Changes to a minibinder against bovine LSm1

The target was U6 snRNA-associated Sm-like protein LSm1 from Bos taurus.

Target sequence: MNYMPGTASLIEDIDKKHLVLLRDGRTLIGFLRSIDQFANLVLHQTVERIHVGKKYGDIPRGIFVVRGENVVLLGEIDLEKESDTPLQQVSIEEILEEQRVEQQTKLEAEKLKVQALKDRGLSIPRADTLEEY

Starting binder sequence: SKNSFHMRVKLMSQEEIKDPDFRQILLDIAALMNKIFDIMQSDPKKGLRLLKKLLKAVKKLRLKDPDNQELAMDFAQAIEIMVHIVEEKLANQ

Folding the sequences together gives this model.
């Protein structure tokens, strides 16, 4: 049961900025305004952040509602918008083109890897190196 | 000597990750991130170094299930964004 507190006695209820990883791979950054019993989220001042290599771009989304089943990672971050960064911020058009090129490259590499495995009739075991850190 | 970083992560919708070994890997990564964030509160440069090491380890994951591999790489990208956030805060101190 959700309700708003009365306006006569306000607690400093400033929601912190959050990073949200969605099941489809999108990453959102915004201010969490509500979370319900099903982990549905309402975010304000939301951007979708796209990283390609050392570049990133932000797509403004404004008020964004996320279904709880689509949330993979919820990260509270103490973020101020500091624009001086070693990462290069680029236009939305440029970042979407970089993303398209990267996706095409990954698709071609995966086709080659699948063909090589089929040609040899083998399955290559994966390596897990979590202890390297 | 300003505020420490107040960063935390939680793996959500764990039941949607049906491979229990992969789910445990993601849970372990999230737990390590939170331990690193605890260190970062008192030693931000050490915390950043450790977060970068974790990022490198996650990027090296090679899983047979392509959906699990894709999610692991999306996790790595989320960690990379958090590395960037910490780098920005340190550069401005």
């Amino acid at each position: 049961m959700n309700y708003m507190p009365g306006t006569a006695s306000l607690i400093e209820d400033i929601d912190k900025k959050h990073l949200v990883l969605l099941r489809d791979g999108r990453t959102l950054i915004g201010f969490l305004r509500s979370i319900d019993q099903f982990a549905n989220l309402v975010l304000h001042q939301t951007v979708e952040r796209i990283h390609v290599g050392k570049k990133y771009g932000d797509i403004p989304r404004g008020i964004f509602v996320v279904r709880g089943e689509n949330v993979v990672l919820l990260g509270e971050i103490d973020l101020e918008k500091e624009s001086d960064t070693p990462l290069q911020q680029v236009s939305i058009e440029e970042i979407l083109e970089e993303q398209r090129v990267e996706q095409q490259t990954k698709l071609e590499a995966e086709k080659l890897k699948v063909q090589a495995l089929k040609d040899r009739g083998l399955s290559i075991p994966r390596a897990d190196t979590l202890e390297e850190y | 000597s300003k505020n420490s970083f107040h960063m935390r992560v939680k793996l959500m919708s764990q039941e949607e990750i049906k491979d229990p070994d992969f789910r445990q890997i993601l849970l372990d990564i999230a737990a390590l991130m939170n331990k690193i964030f605890d260190i970062m509160q008192s030693d931000p440069k050490k915390g950043l170094r450790l977060l970068k090491k974790l990022l490198k380890a996650v990027k090296k994951l090679r899983l047979k299930d392509p959906d699990n591999q894709e999610l692991a790489m999306d996790f790595a990208q989320a960690i990379e964004i958090m590395v960037h956030i910490v780098e920005e805060k340190l550069a401005n101190q």

Every structure and binding outcome here was computed, and none was measured.

The first design combined Ala57Val and Asp74Glu. Binder Ala57, in helix 2, had no consistent contact, while Asp74, in helix 3, lay against target Leu21 and Gly25. With these changes applied, predicted binding went down sharply, and the starting binder remained the parent. No reliable pose emerged. The longer glutamate may have fitted poorly beside Gly25, but the valine could also have been responsible.

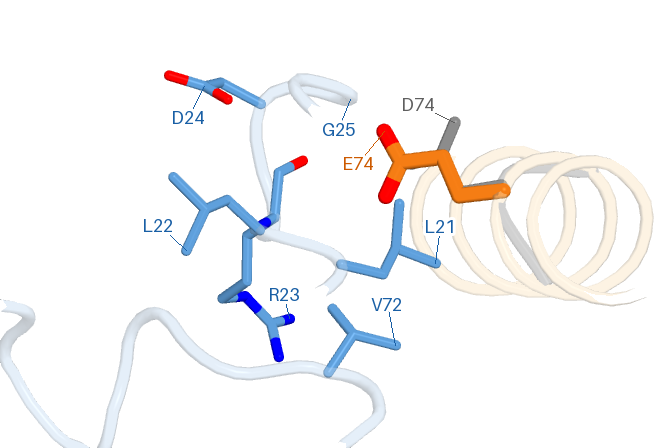
Asp74Glu near target Leu21 and Gly25, with the old side chain gray, the new one orange and target residues blue. Only one of the repeated predictions is pictured each time, with dashes for its possible hydrogen bonds; the text goes by what most predictions agree on, which may be fewer bonds.

The next design paired Asp74Asn, at that same site, with His84Gln, where the helix 3 histidine had touched target Leu87. Predicted affinity was left as it was, and neither change was kept. Binder Asn74 preserved the aspartate's packing, suggesting the charge was dispensable. Gln84 added a hydrogen bond to target His51 without evident benefit.

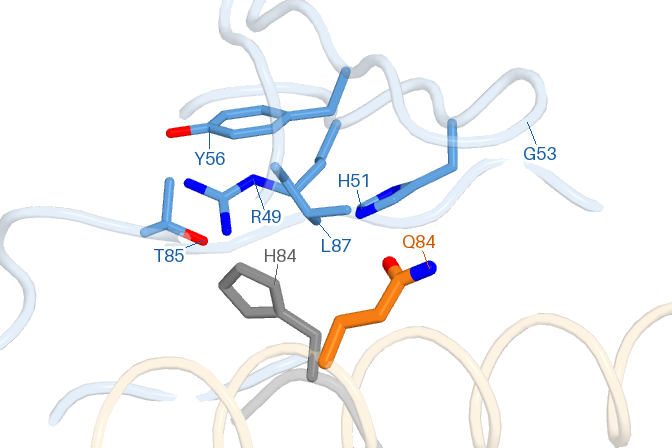
His84Gln near target His51 and Leu87.

Arg8Gln and Met12Leu altered residues whose backbones paired with target Glu76 and Val72, respectively. The methionine also nestled against target Val71, Val72 and Leu74. In this binder, the pair reduced predicted binding and was dropped. The complex could not be modelled with confidence, so no contacts explained the loss.

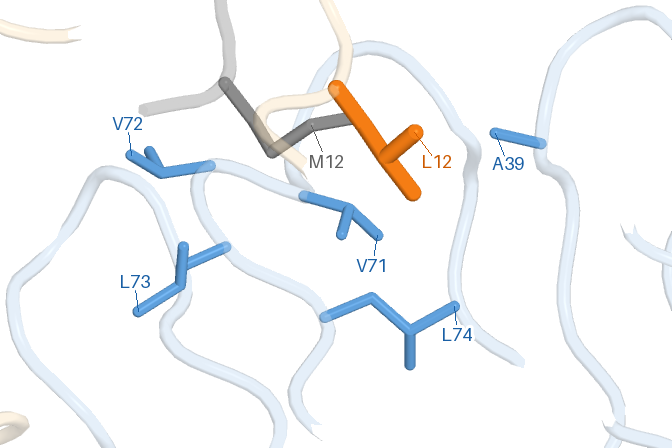
Met12Leu near target Val71, Val72 and Leu74.

Glu16Leu came with Phe75Ile. The loop glutamate had formed a salt bridge with target Arg23, and the helix 3 phenylalanine had covered target Leu21, Val72 and Leu73. This variant was predicted to engage the target less strongly than the parent did and was set aside. Binder Leu16 rested on target Arg23 and Glu69, while Ile75 fell short of target Leu73. Either the missing salt bridge or the thinner packing may have mattered in this combination.

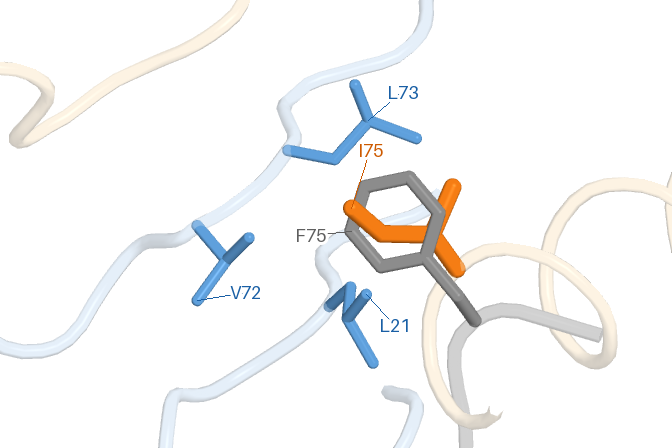
Phe75Ile near target Leu21, Val72 and Leu73.

Met12Phe revisited the loop beside target Val71, Val72 and Leu74, and Ile81Thr replaced a helix 3 residue touching target Leu19, Thr27 and His51. With both applied, modelled binding went down, and the parent stayed. Binder Phe12 kept the old contacts and reached target Ala39, but Thr81 held only target Leu19 as the pose moved. The smaller, polar threonine was a plausible cause, though it was not tested alone.

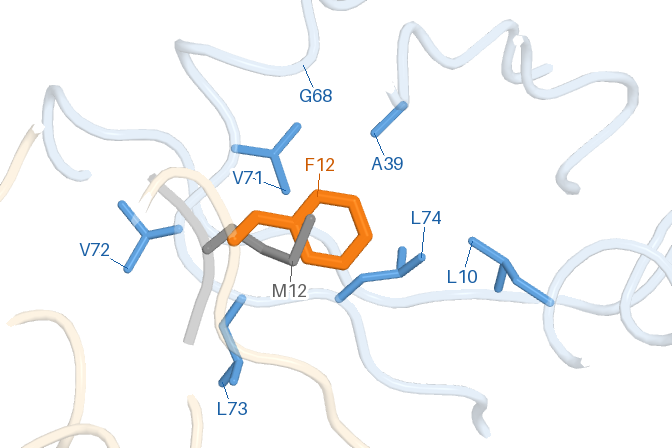
Met12Phe near target Ala39, Val71, Val72 and Leu74.

Ser13Asn changed a loop serine that hydrogen-bonded to the backbone of target Gly68 and Val71. It left computed affinity about the same and was not adopted. Asparagine kept those bonds and leaned on target Glu69. The binder shifted, gaining contacts at its N-terminus while its His84 left target Leu87, perhaps an even trade.

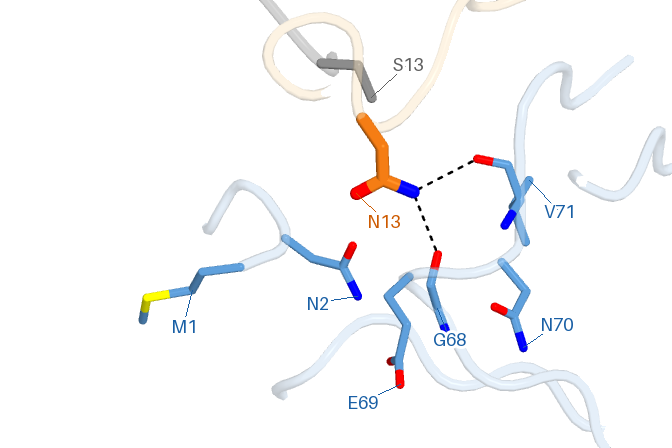
Ser13Asn near target Gly68, Glu69 and Val71.

Ser4Asn altered a position in the binder's strand that had no regular partner. The change did not appreciably alter predicted binding and was not kept. The asparagine hydrogen-bonded to target Glu80, but binder His84 and Ile85 lost their packing on target Leu87 and Leu79, which may have cancelled any gain.

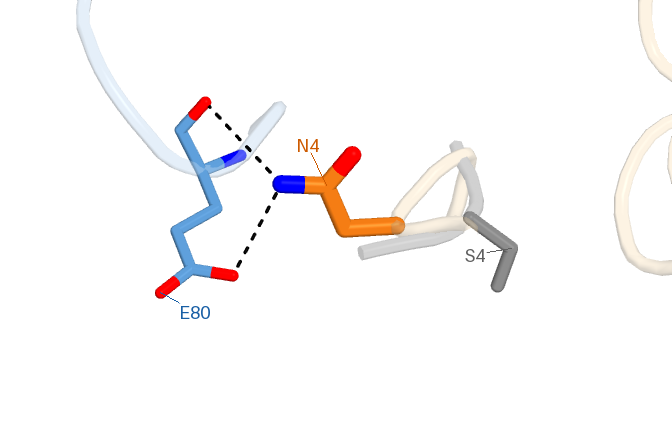
Ser4Asn near target Glu80.

Ser13Asn was then combined with Ile85Met. The serine had bonded to target Gly68 and Val71, and the helix 3 isoleucine had touched target Leu79. This variant was predicted to engage the target more strongly than the parent did, and replaced it. Binder Asn13 bonded to the backbone of target Gly68, Glu69 and Val71, while Met85 reached target Ile29 and Ile77. In the shifted pose, binder His6 also paired with the backbone of target Asp78. Since Ser13Asn alone had been neutral, the flexible, nonpolar methionine probably made the difference, possibly with the asparagine's help.

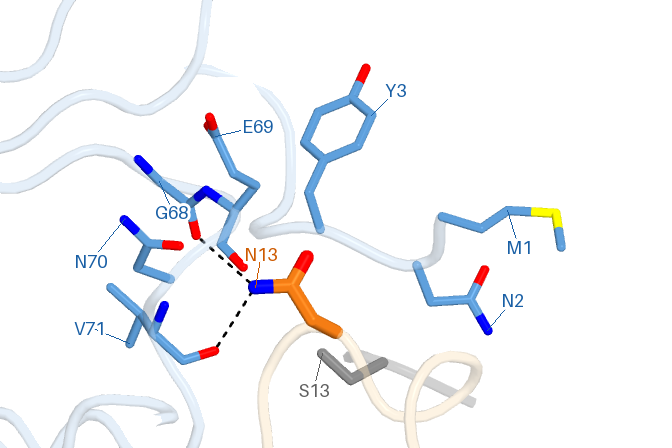
Ser13Asn beside target Gly68, Glu69, Asn70 and Val71.

Glu70Gln removed a charge from a helix 3 position with no lasting target contact. With it applied, predicted binding went up slightly, and the change was carried forward. The glutamine found no partner either, so the contacts did not explain the gain.

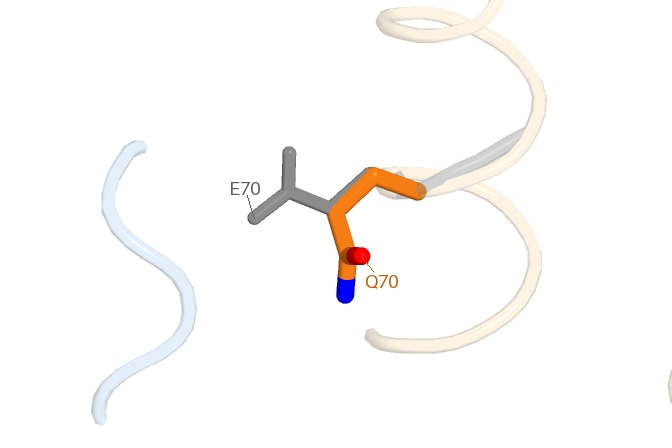
Glu70Gln, with no target residue near enough to draw.

Gln24Glu and Glu80Asn changed residues in binder helices 1 and 3, neither in steady contact with the target. Expected affinity stayed about level, and the parent was retained. Both new side chains remained unengaged. The pose moved, bringing the binder's N-terminus onto target Glu80 while helix 3 lost packing on target Val72 and Gly25.

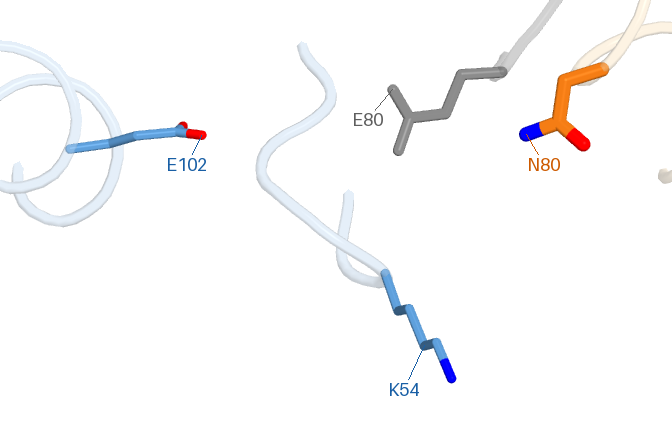
Binder Glu80Asn near target Lys54 and Glu102.

Phe5Ile was tried with Glu16Leu. The strand phenylalanine had rested on target Leu79, and the glutamate had paired with target Arg23. In this binder, the changes boosted predicted binding, and both were kept. Binder Ile5 still met target Leu79 in a shifted pose, while Leu16 only grazed target Arg23 and Glu69. The salt bridge therefore seemed dispensable here, but the contacts offered no clear reason for the improvement.

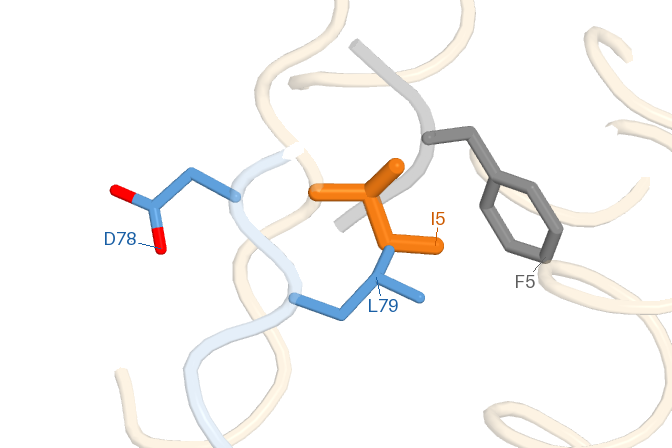
Phe5Ile near target Asp78 and Leu79.

Lys10Phe and Ala57Tyr followed. The strand lysine had paired with target Leu74 through its backbone, and the alanine had no stable contact. This variant was expected to engage the target about as strongly as the parent did and was not retained. Binder Phe10 kept the pairing and touched target Glu76, while Tyr57 stayed free. A backbone bond can survive a side-chain swap, which may explain the tolerance.

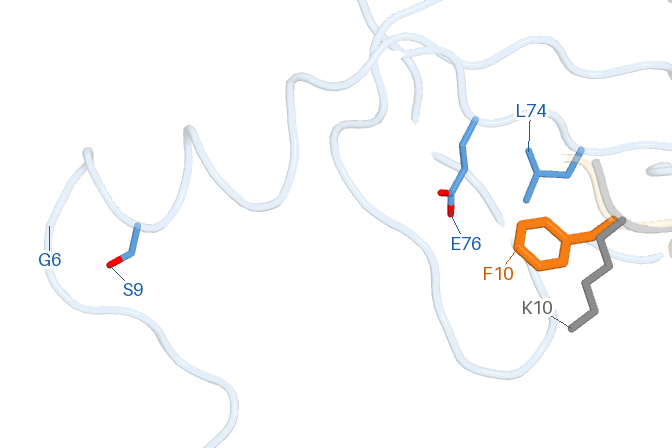
Lys10Phe near target Leu74 and Glu76.

Leu61Phe was paired with Asp74Asn. The loop leucine had touched target Ile124, and the aspartate target Leu21 and Gly25. With these applied, modelled binding went down slightly, so the parent stood. Binder Phe61 moved to target Leu112 and Ala116, Asn74 kept its contacts, and binder Leu71 left target Val72. Asp74Asn had appeared in a neutral design, which tentatively pointed to the bulkier phenylalanine.

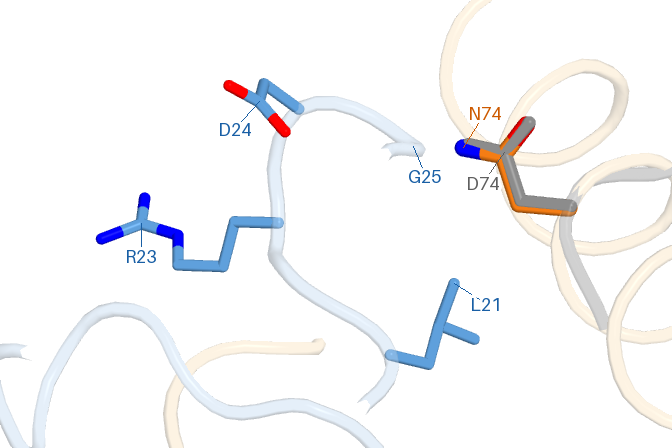
Asp74Asn near target Leu21 and Gly25.

Asn3Arg, Asn13Leu and Lys53Ile came together. Binder Asn3 had no regular partner, Asn13 bonded to the backbone of target Gly68 and Val71, and Lys53 in helix 2 touched target Leu130. The set weakened predicted affinity and was discarded. The arginine formed a salt bridge with target Glu80, and the isoleucine stayed on Leu130. Binder Leu13 packed against target Arg23 and Glu69 through Val72, but its side chain could not hydrogen-bond. That was a likely cost, alongside packing lost by binder Leu11, Met12 and Leu71.

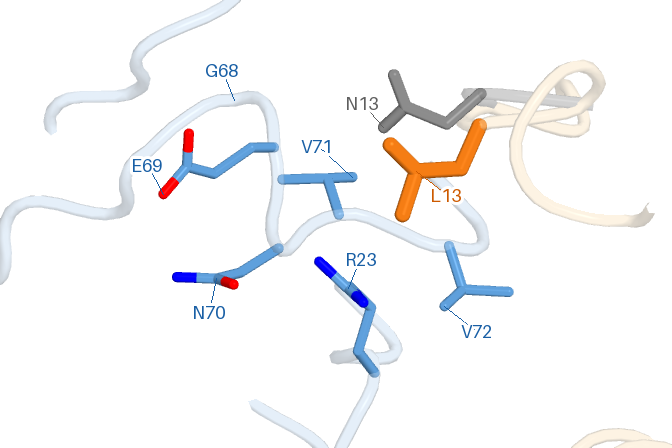
Asn13Leu near target Arg23, Gly68, Glu69 and Val71.

Another design combined Ala30Val, Phe75Ile and Lys89Phe. The helix 1 alanine had no steady contact, the phenylalanine covered target Leu21, Val72 and Leu73, and the helix 3 lysine touched target Leu79. In this binder, the changes boosted computed binding, and all were carried forward. As the pose shifted, binder Phe89 spread across target Leu79, Glu80 and Lys81, and binder Ser4 paired with the backbone of that Glu80. Binder Val30 and Ile75 merely brushed target Leu73 and Leu21, respectively. The new aromatic packing and longer strand pairing may have outweighed the loss at position 75, though no change was isolated.

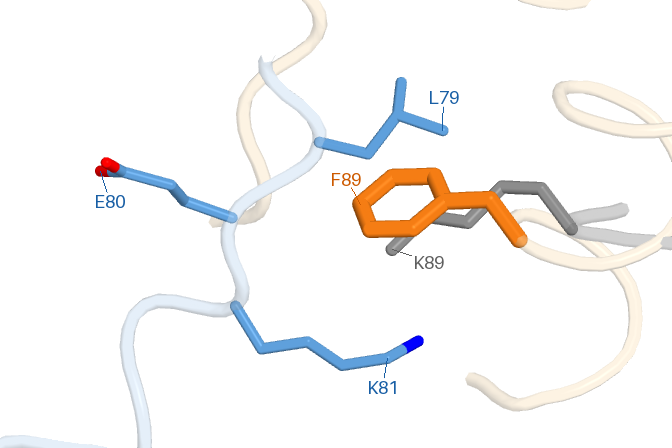
Lys89Phe near target Leu79, Glu80 and Lys81.

Asn3Trp, Leu11Ile and Asn13Trp were applied together. Binder Asn3 had skimmed target Glu80 and Lys81, Leu11 had lightly touched target Val72 and Leu73, and Asn13 had bonded to target Gly68 and Val71. This variant was predicted to engage the target less strongly than the parent did and was dropped. Binder Trp3 and Ile11 made only faint contact. Trp13 lay on target Arg23 and Val72 without the old hydrogen bonds, and binder Met12 lost packing. As with leucine, a bulkier, less polar residue at position 13 may have unsettled the loop.

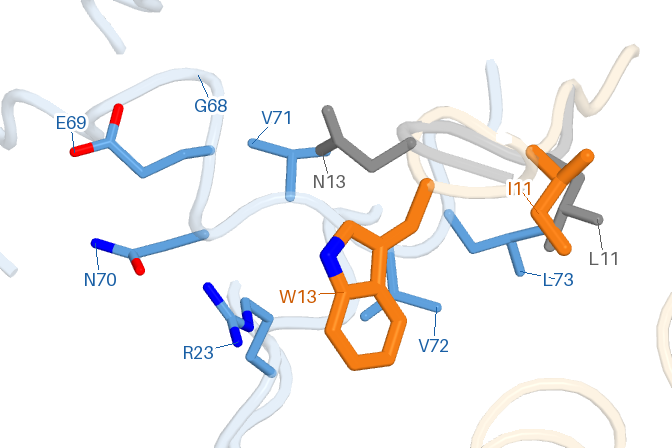
Asn13Trp and Leu11Ile near target Arg23, Val71, Val72 and Leu73.

The best design overall carried Phe5Ile, Ser13Asn, Glu16Leu, Ala30Val, Glu70Gln, Phe75Ile, Ile85Met and Lys89Phe. It had a confidently modelled interface and was predicted to bind far better than the starting binder.

Final binder sequence: SKNSIHMRVKLMNQELIKDPDFRQILLDIVALMNKIFDIMQSDPKKGLRLLKKLLKAVKKLRLKDPDNQQLAMDIAQAIEIMVHMVEEFLANQ

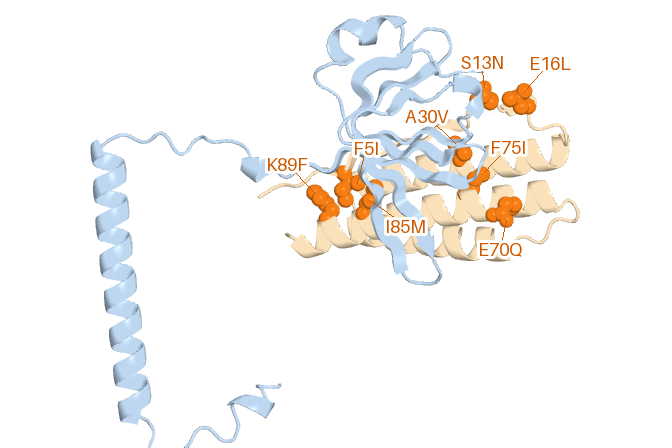
The final complex, with the target pale blue, the binder pale orange and side chains that differ from the start as orange spheres.

The predictions favored a binder strand whose backbone paired with the target from Val72 to Glu82, with nonpolar binder Ile5, Met7, Val9 and Met12 packed alongside. At binder position 13 they favored a small hydrogen-bond donor, serine or asparagine, facing the backbone of target Gly68 and Val71. Helix 3 supplied the other main surface: Leu71 on target Val72, a compact residue at 74 beside target Gly25, Ile81 on target Leu19, Thr27 and His51, Met85 on target Ile29 and Ile77, and Phe89 over target Leu79 to Lys81.

The predictions disfavored designs with leucine or tryptophan at binder position 13, leucine or phenylalanine at 12, threonine at 81 or glutamate at 74, although each came with other changes. Glu16Leu and Phe75Ile lost together yet each appeared in an improved design, so their value seemed to depend on context. Added polar contacts near the binder's N-terminus did not by themselves ensure better predicted binding.